Reading a nanobody interface on a bacterial carrier domain

The surface this nanobody covers is mostly helical, with hydrophobic side chains beside a serine and a lysine, and acidic residues along its edges. It belongs to a carrier domain-containing protein from Eubacteriales. Every structure and binding outcome here comes from computation, not experiment.

Target sequence: MIEQIEKNEKLDVVENEVKKAIEANLDMLYSDIRPDLDLSSINIDSMSFIKICASLETTFNFIFDDEMLAISSFKTLEDFISYVKSRAQI

Starting nanobody: QVQLVEYGGGSVQAGGYLRLSCVASGSTISNYYMGWYRQAPGKERELVASITPSGSTDYADSVKGRFTISRDNAKNTVYLQMNSLKPEDTAVYYCAAIDRSNPEYDYWGQGTQVTVSS

This is the structural model for those sequences.
């Protein structure tokens, strides 16, 4: 039996939870949530973004830097995931 | 658990100004994300301005340079200064809050009417 081998960021617990938070709070059906997604191109308001951030704070038991609570602080989804990974010391 | 009440709405001529207040009770708002939304008749509610606990702000393009959101945590109050008002700004304005620790709940005031006549 081959145990699951972590080979890329797609199987990362942090990446999975970020995608779930986005799906739960945004009308992005069909799972087109890709690492190169330009966050400025999706029509997200500040309240929806803060709900995503606060959900991740609860899930990973950390606090976002206040200046990072704005979507304009990130270019792509991969940038956002990387920030969460740096803060979520599992 | 927080209750929000808006003040300062009214009627004003185009080019005028108003200052809205949102007074919170039941909890302190220092850790809350605060925002002002508006809804004109027959239109969807839209975000006008938001402010983080640290004071970082964001604005709808339609109000940039004319509206300013601010917070006074000592008074448990958020403000919206509205300058250079236009008839298109006519709407019911709502204060909204998200507790950063309990983001599944958002809180809304009852709204205050702003009417801008030409």
């Amino acid at each position: 039996m081959i145990e699951q081998i972590e080979k890329n960021e797609k199987l990362d617990v942090v990446e999975n939870e970020v995608k779930k938070a986005i799906e739960a709070n945004l009308d992005m059906l069909y799972s087109d949530i890709r690492p190169d997604l330009d966050l400025s191109s999706i029509n997200i308001d500040s309240m929806s973004f803060i709900k995503i951030c606060a959900s991740l704070e609860t899930t990973f038991n950390f606090i976002f830097d206040d200046e990072m609570l704005a979507i304009s602080s990130f270019k792509t989804l991969e940038d956002f995931i990387s920030y969460v990974k740096s803060r979520a010391q599992i | 658990q927080v209750q929000l009440v808006e003040y300062g709405g009214g009627s004003v001529q185009a080019g005028g100004y108003l200052r809205l207040s949102c007074v919170a009770s039941g909890s302190t708002i220092s850790n809350y994300y605060m925002g002002w939304y508006r809804q004109a008749p027959g239109k969807e509610r839209e975000l006008v301005a938001s402010i983080t606990p640290s004071g970082s702000t964001d604005y709808a393009d339609s109000v940039k340079g004319r509206f300013t959101i601010s917070r006074d945590n000592a008074k448990n109050t958020v403000y919206l200064q509205m300058n250079s008002l236009k008839p298109e700004d006519t709407a019911v304005y709502y204060c909204a809050a998200i507790d950063r620790s309990n983001p599944e709940y958002d809180y809304w005031g009852q709204g205050t009417q702003v009417t801008v006549s030409s």

Residues are numbered sequentially along each chain, not by an antibody scheme. Each round changes the parent, meaning the best design so far. Changes are always in the binder, in or near its three binding loops, CDR1 to CDR3.

Round 1 makes p.Arg100Asn in CDR3. The arginine forms salt bridges with target Glu57 and Asp66 and a hydrogen bond to the backbone of target Phe64. What is the predicted consequence for target engagement?

Result: Probably weaker engagement, so the parent stays. The variant cannot be placed on the target with confidence. Short, neutral asparagine likely lacks the reach to replace the arginine's contacts.

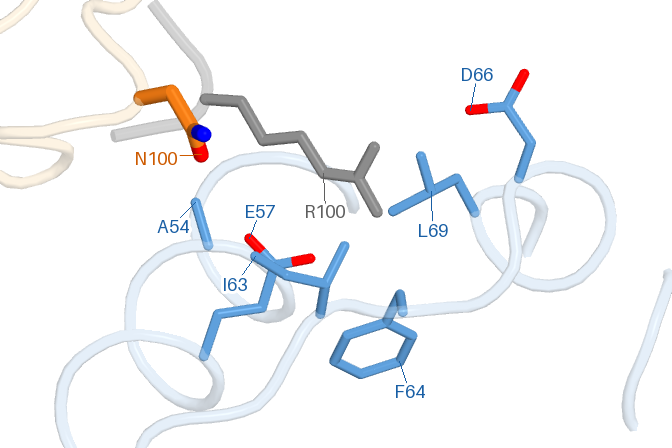
The p.Arg100Asn site near target Glu57, Phe64 and Asp66, with the old side chain gray, the new one orange and target residues blue. Each close-up shows one of several predicted models, with close polar atoms joined by dashes; some don't hold up in repeat predictions, and the text doesn't count them.

Round 2 makes p.Ser50Asn in CDR2, where the serine hydrogen-bonds to target Ser46. Where is the variant predicted to land relative to the parent?

Result: On par, and the change is not kept. Asparagine preserves the hydrogen bond, so a modest polar side chain seems sufficient. Binder Tyr33 gains contact with target Leu69, and binder Tyr37 bonds to the backbone of target Met47, without a clear payoff.

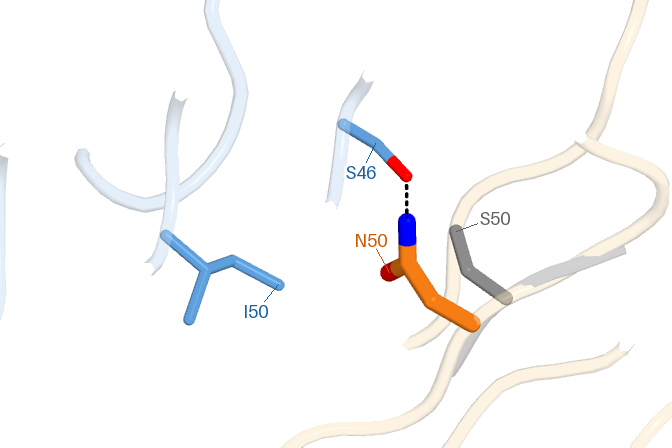
The p.Ser50Asn site with target Ser46 and Ile50.

Round 3 makes p.Asp58Ser in CDR2. This aspartate also hydrogen-bonds to target Ser46. Is the variant predicted to be the better binder?

Result: No, it is predicted comparable, and the parent stays. The serine has no lasting target contact, which suggests the aspartate's bond is dispensable.

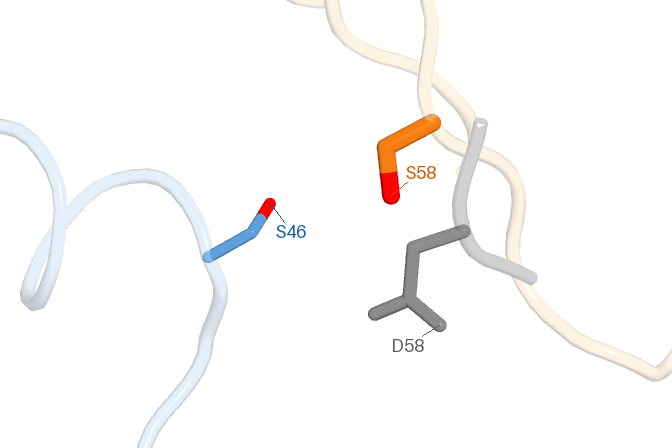
The p.Asp58Ser site with target Ser46.

Round 4 pairs p.Arg100His with p.Pro103Glu in CDR3. The arginine engages target Glu57, Asp66 and Phe64, while the proline rests on target Ala54. Is the pair expected to sacrifice binding strength?

Result: Yes, predicted strength falls, and both changes are dropped. No reliable binding position emerges. Histidine may fall short of the acidic partners, and glutamate may be unwelcome near them, but the effects cannot be separated.

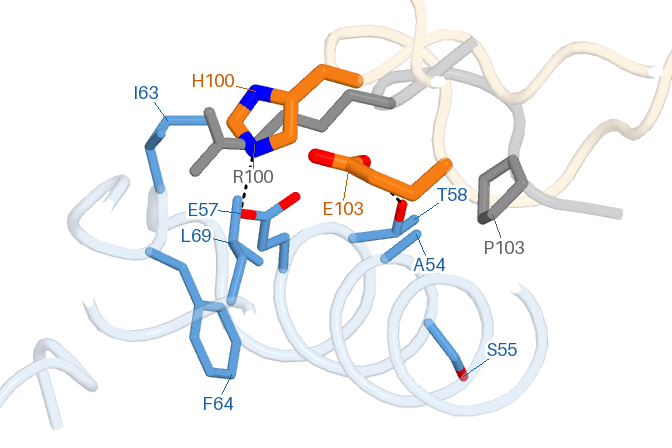
The p.Arg100His and p.Pro103Glu sites with target Ala54, Glu57 and Phe64.

Round 5 makes p.Ser56Arg in CDR2, at a serine with no consistent target contact. What should this do to predicted engagement?

Result: Probably stronger engagement, and the variant becomes the parent. The arginine lies against target Asp66 and Glu67. A long, positive side chain plausibly suits an acidic edge that serine does not reach.

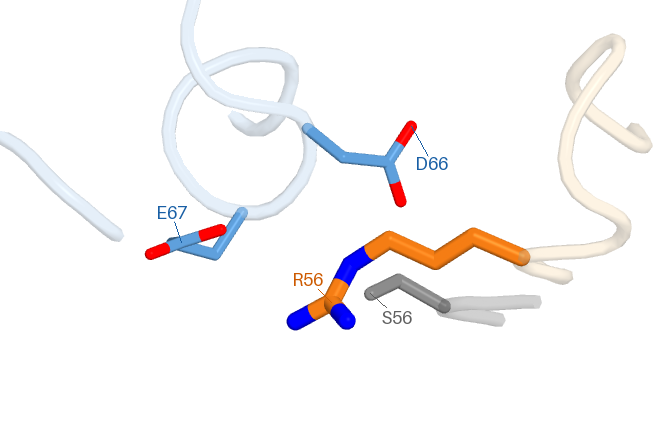
The p.Ser56Arg site with target Asp66 and Glu67.

Round 6 makes p.Arg100Trp. In the new parent, this arginine forms a salt bridge with target Glu57 and touches target Ile63. Where does the prediction place the variant?

Result: Far below the parent, which stays. The model finds no dependable arrangement for the complex. A bulky, rigid ring system may not fit where a flexible chain does, and it cannot form the salt bridge.

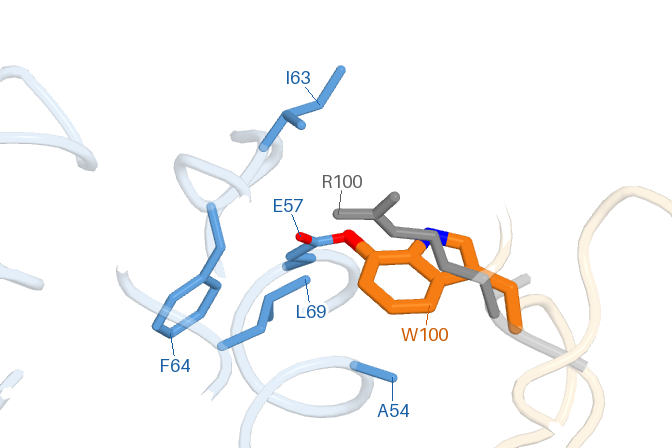
The p.Arg100Trp site with target Glu57 and Ile63.

Round 7 makes p.Arg100Met, replacing the same contacts with target Glu57 and Ile63. Does the model make this the better binder?

Result: No, it is predicted comparable, and arginine stays. Methionine settles against target Ile50 and Ala54. Binder Tyr33 and Ala96 gain contact with target Met47, and binder Ile98 with target Ile50, while binder Leu47 loses its contacts with target Asp45, Ser46 and Met47. Hydrophobic packing by a flexible chain apparently offsets the lost salt bridge.

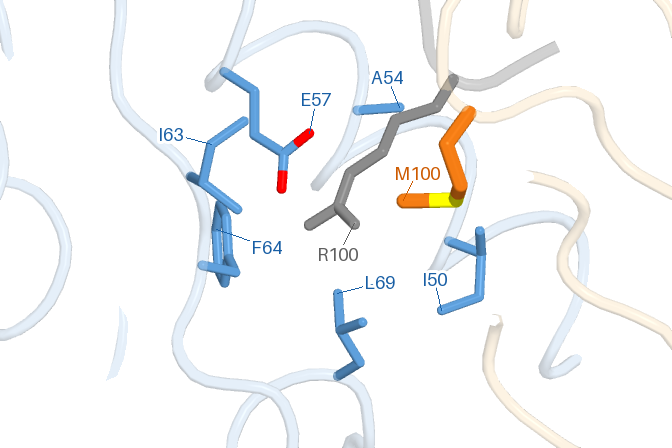
The p.Arg100Met site with target Ile50, Ala54 and Glu57.

Round 8 makes p.Ser50Tyr. The serine now touches target Met47 as well as bonding to target Ser46. Is there a predicted cost in binding strength?

Result: Yes, predicted strength drops, and the change is discarded. Tyrosine presses against target Ser46 and Ile50 without the hydrogen bond. Binder Leu47 loses target Asp45 and Met47, and binder Asp58 loses its bond to target Ser46. The ring probably crowds a space that accepts serine or asparagine.

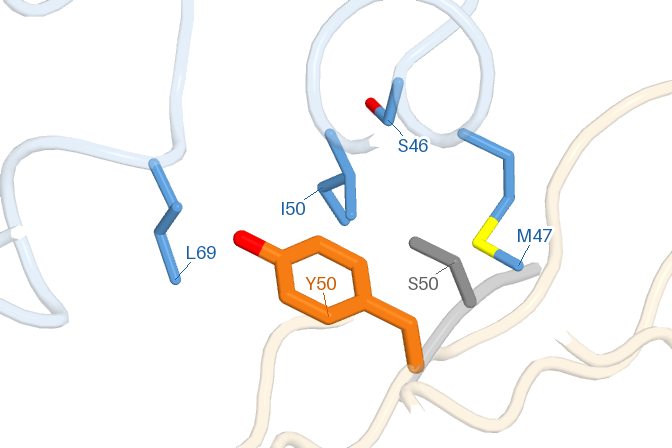
The p.Ser50Tyr site with target Ser46, Met47 and Ile50.

Round 9 makes p.Arg100Tyr, at the arginine that meets target Glu57 and Ile63. How is engagement predicted to respond?

Result: It probably weakens, so the parent stays. The variant's placement is uncertain. Like tryptophan, tyrosine seems too stiff to follow either the arginine's route to the acid or the methionine's route to the hydrophobic surface.

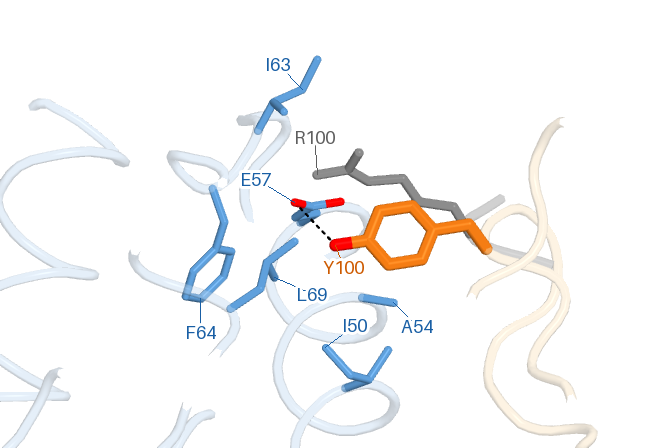
The p.Arg100Tyr site with target Ile50, Glu57 and Ile63.

Round 10 combines p.Met34Phe in CDR1 with p.Tyr105Asp in CDR3. The methionine only grazes target Met47, and the tyrosine has no regular target contact. Where is the pair predicted to land?

Result: Above the parent, and both changes are carried forward. The phenylalanine still only grazes target Met47 and the aspartate makes no lasting contact, though binder Tyr33 now rests on target Met47. These contacts do little to explain the gain, and neither change can be credited alone.

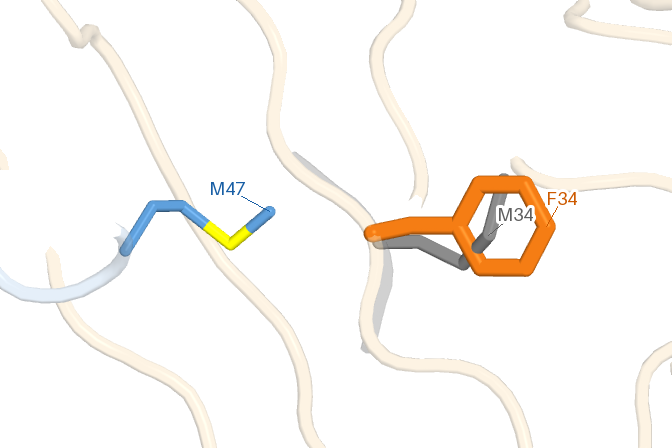
The p.Met34Phe site with target Met47.

Round 11 makes p.Tyr33Ile in CDR1, where the tyrosine lies against target Met47 and Ile50. Is this variant expected to be the better binder?

Result: Yes, it is predicted better and becomes the parent. Isoleucine keeps the same partners, while binder Asp58 loses its hydrogen bond to target Ser46. A compact, nonpolar side chain may fit this hydrophobic patch more neatly than a ring bearing a hydroxyl.

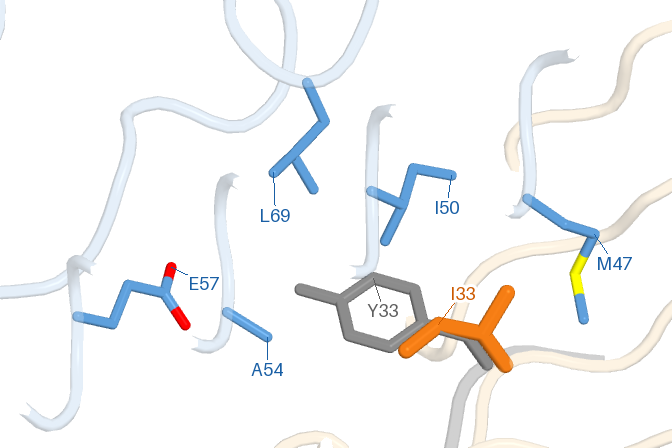
The p.Tyr33Ile site with target Met47 and Ile50.

Round 12 makes p.Arg56Tyr. In this parent, the arginine lies against target Asp66 and forms a salt bridge with it. Does the change sacrifice predicted strength?

Result: Yes, binding is predicted weaker, and arginine stays. Tyrosine touches target Asp66 and Glu67, and hydrogen bonds appear from binder Tyr37 to target Asp45 and from binder Asp58 to target Ser46. That these do not compensate suggests charge matters at position 56, beyond simple reach.

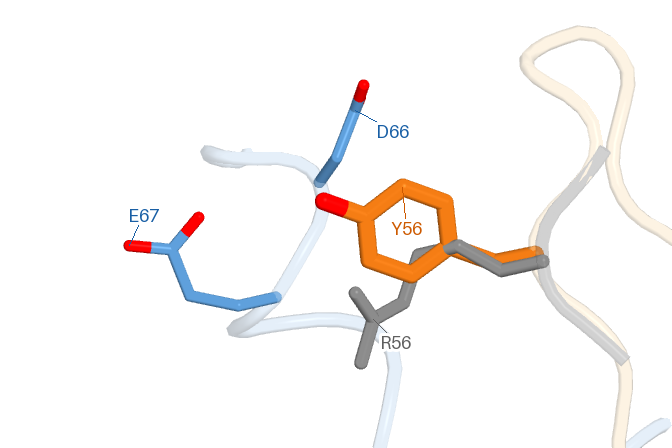
The p.Arg56Tyr site with target Asp66 and Glu67.

Round 13 makes p.Glu104Asp in CDR3, at a glutamate that just brushes target Lys51. What consequence is predicted for engagement?

Result: Probably no change, and the parent stays. Aspartate keeps both the charge and the faint contact, so side-chain length seems to matter little here.

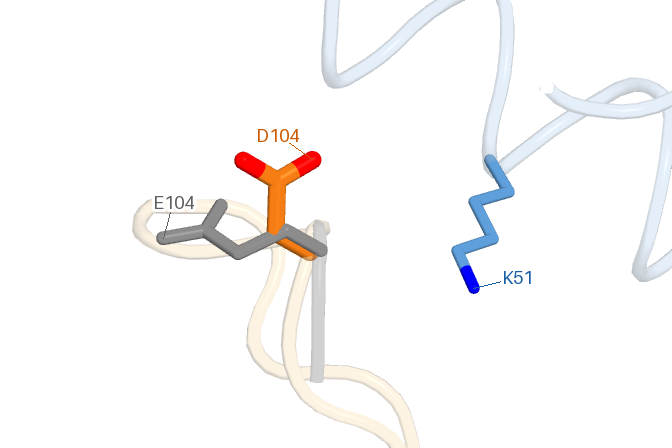
The p.Glu104Asp site with target Lys51.

Round 14 combines p.Ile33His with p.Arg100Lys. The isoleucine sits on target Met47 and Ile50, and the arginine forms a salt bridge with target Glu57. Where does the model put this variant?

Result: Far below the parent, and neither change is kept. Histidine retains target Ile50 but loses Met47, lysine only skims target Glu57 and Ile63, and binder Pro103 loses target Ser55. Both sites appear disturbed, so the blame cannot be assigned to either.

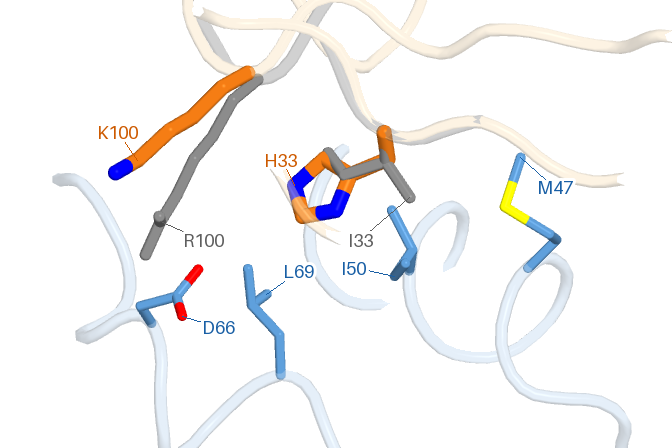
The p.Ile33His and p.Arg100Lys sites with target Met47, Ile50 and Asp66, the old binder overlaid on the new pose.

Round 15 makes p.Arg100Gln, again at the salt bridge to target Glu57. Is this predicted to be the better binder?

Result: No, it is predicted far worse, and the parent stays. Glutamine still reaches target Glu57, but through a hydrogen bond. A neutral polar group evidently supplies neither arginine's charge nor methionine's hydrophobic packing.

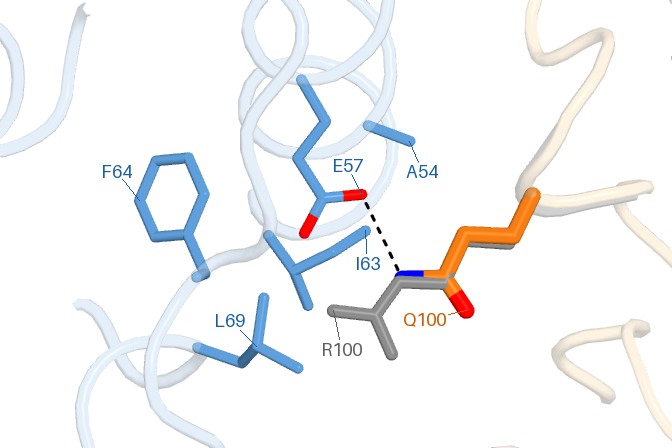
The p.Arg100Gln site with target Ala54, Glu57 and Ile63.

Round 16 makes p.Ser54Ala in CDR2, where the serine hydrogen-bonds to target Asp66. Is binding strength expected to suffer?

Result: No, predicted strength is preserved, though the change is not adopted. Alanine is left with only a faint contact to target Asp66. The bond may add little while binder Arg56 is available to pair with the same acid.

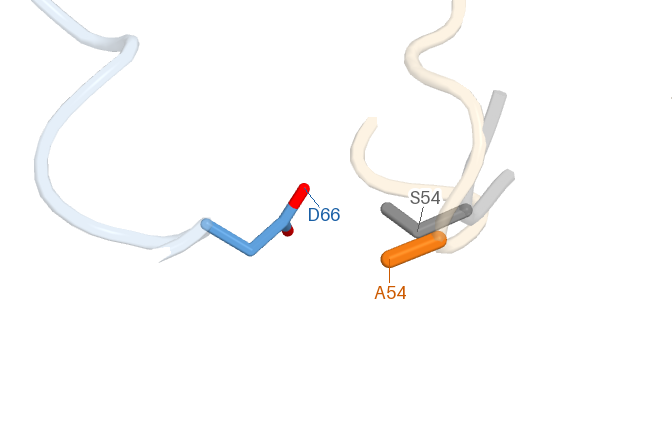
The p.Ser54Ala site with target Asp66.

Round 17 makes p.Ile33Arg, at the isoleucine resting on target Met47 and Ile50. What is the predicted effect on engagement?

Result: Probably much weaker engagement, so isoleucine stays. The complex can no longer be modelled with confidence. Burying a long, charged side chain against a hydrophobic patch is likely costly.

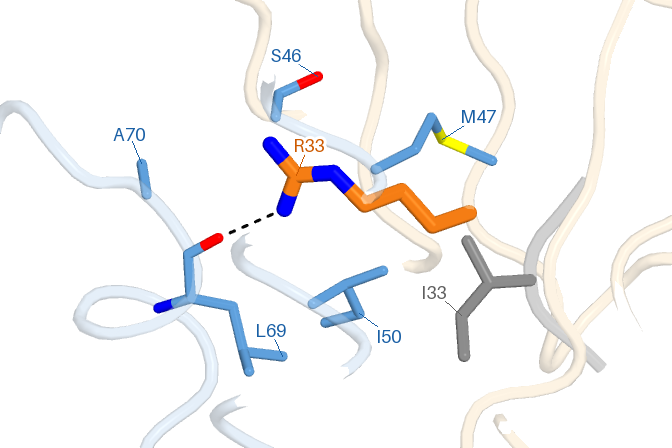
The p.Ile33Arg site with target Ser46, Met47 and Ile50.

The best design overall is the one from round 11, carrying p.Tyr33Ile, p.Met34Phe, p.Ser56Arg and p.Tyr105Asp. It is predicted to bind far better than the start, although its modelled interface is only moderately certain.

Final nanobody: QVQLVEYGGGSVQAGGYLRLSCVASGSTISNYIFGWYRQAPGKERELVASITPSGRTDYADSVKGRFTISRDNAKNTVYLQMNSLKPEDTAVYYCAAIDRSNPEDDYWGQGTQVTVSS

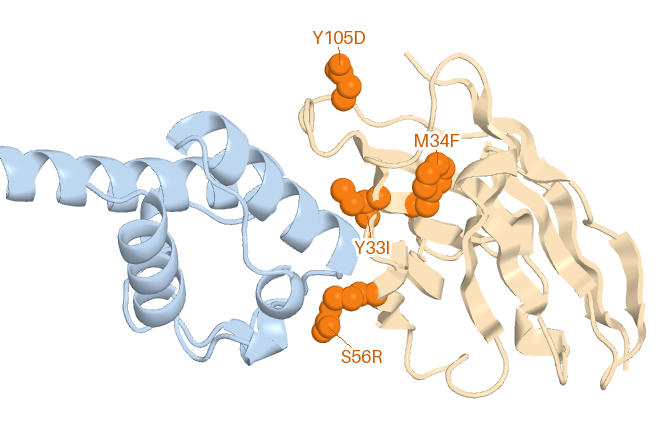
The whole final complex, with the target pale blue, the binder pale orange and side chains that differ from the start as orange spheres.

The predictions favor nonpolar cover for target Met47 and Ile50. Isoleucine is the best residue tried at binder position 33, and Ile98 and the framework residues Tyr37 and Leu47 also surround target Met47. Binder Pro103 rests on target Ala54 and Ser55. Beside target Ser46, binder position 50 suits a small hydrogen-bonding residue, serine or asparagine.

Around that center, the predictions favor complementary charge: binder Arg56 against target Asp66, and binder Arg100 against target Glu57. Methionine is the only comparable substitute found at 100, apparently by packing instead. Binder Asp106 pairs with target Lys51, though it is never varied, and Phe34 and Asp105 are favored only as a pair. Binder positions 54, 58 and 104 tolerate the small changes tried.

The predictions argue against arginine at binder position 33, tyrosine at 50 or 56, and aromatic or neutral polar side chains at 100.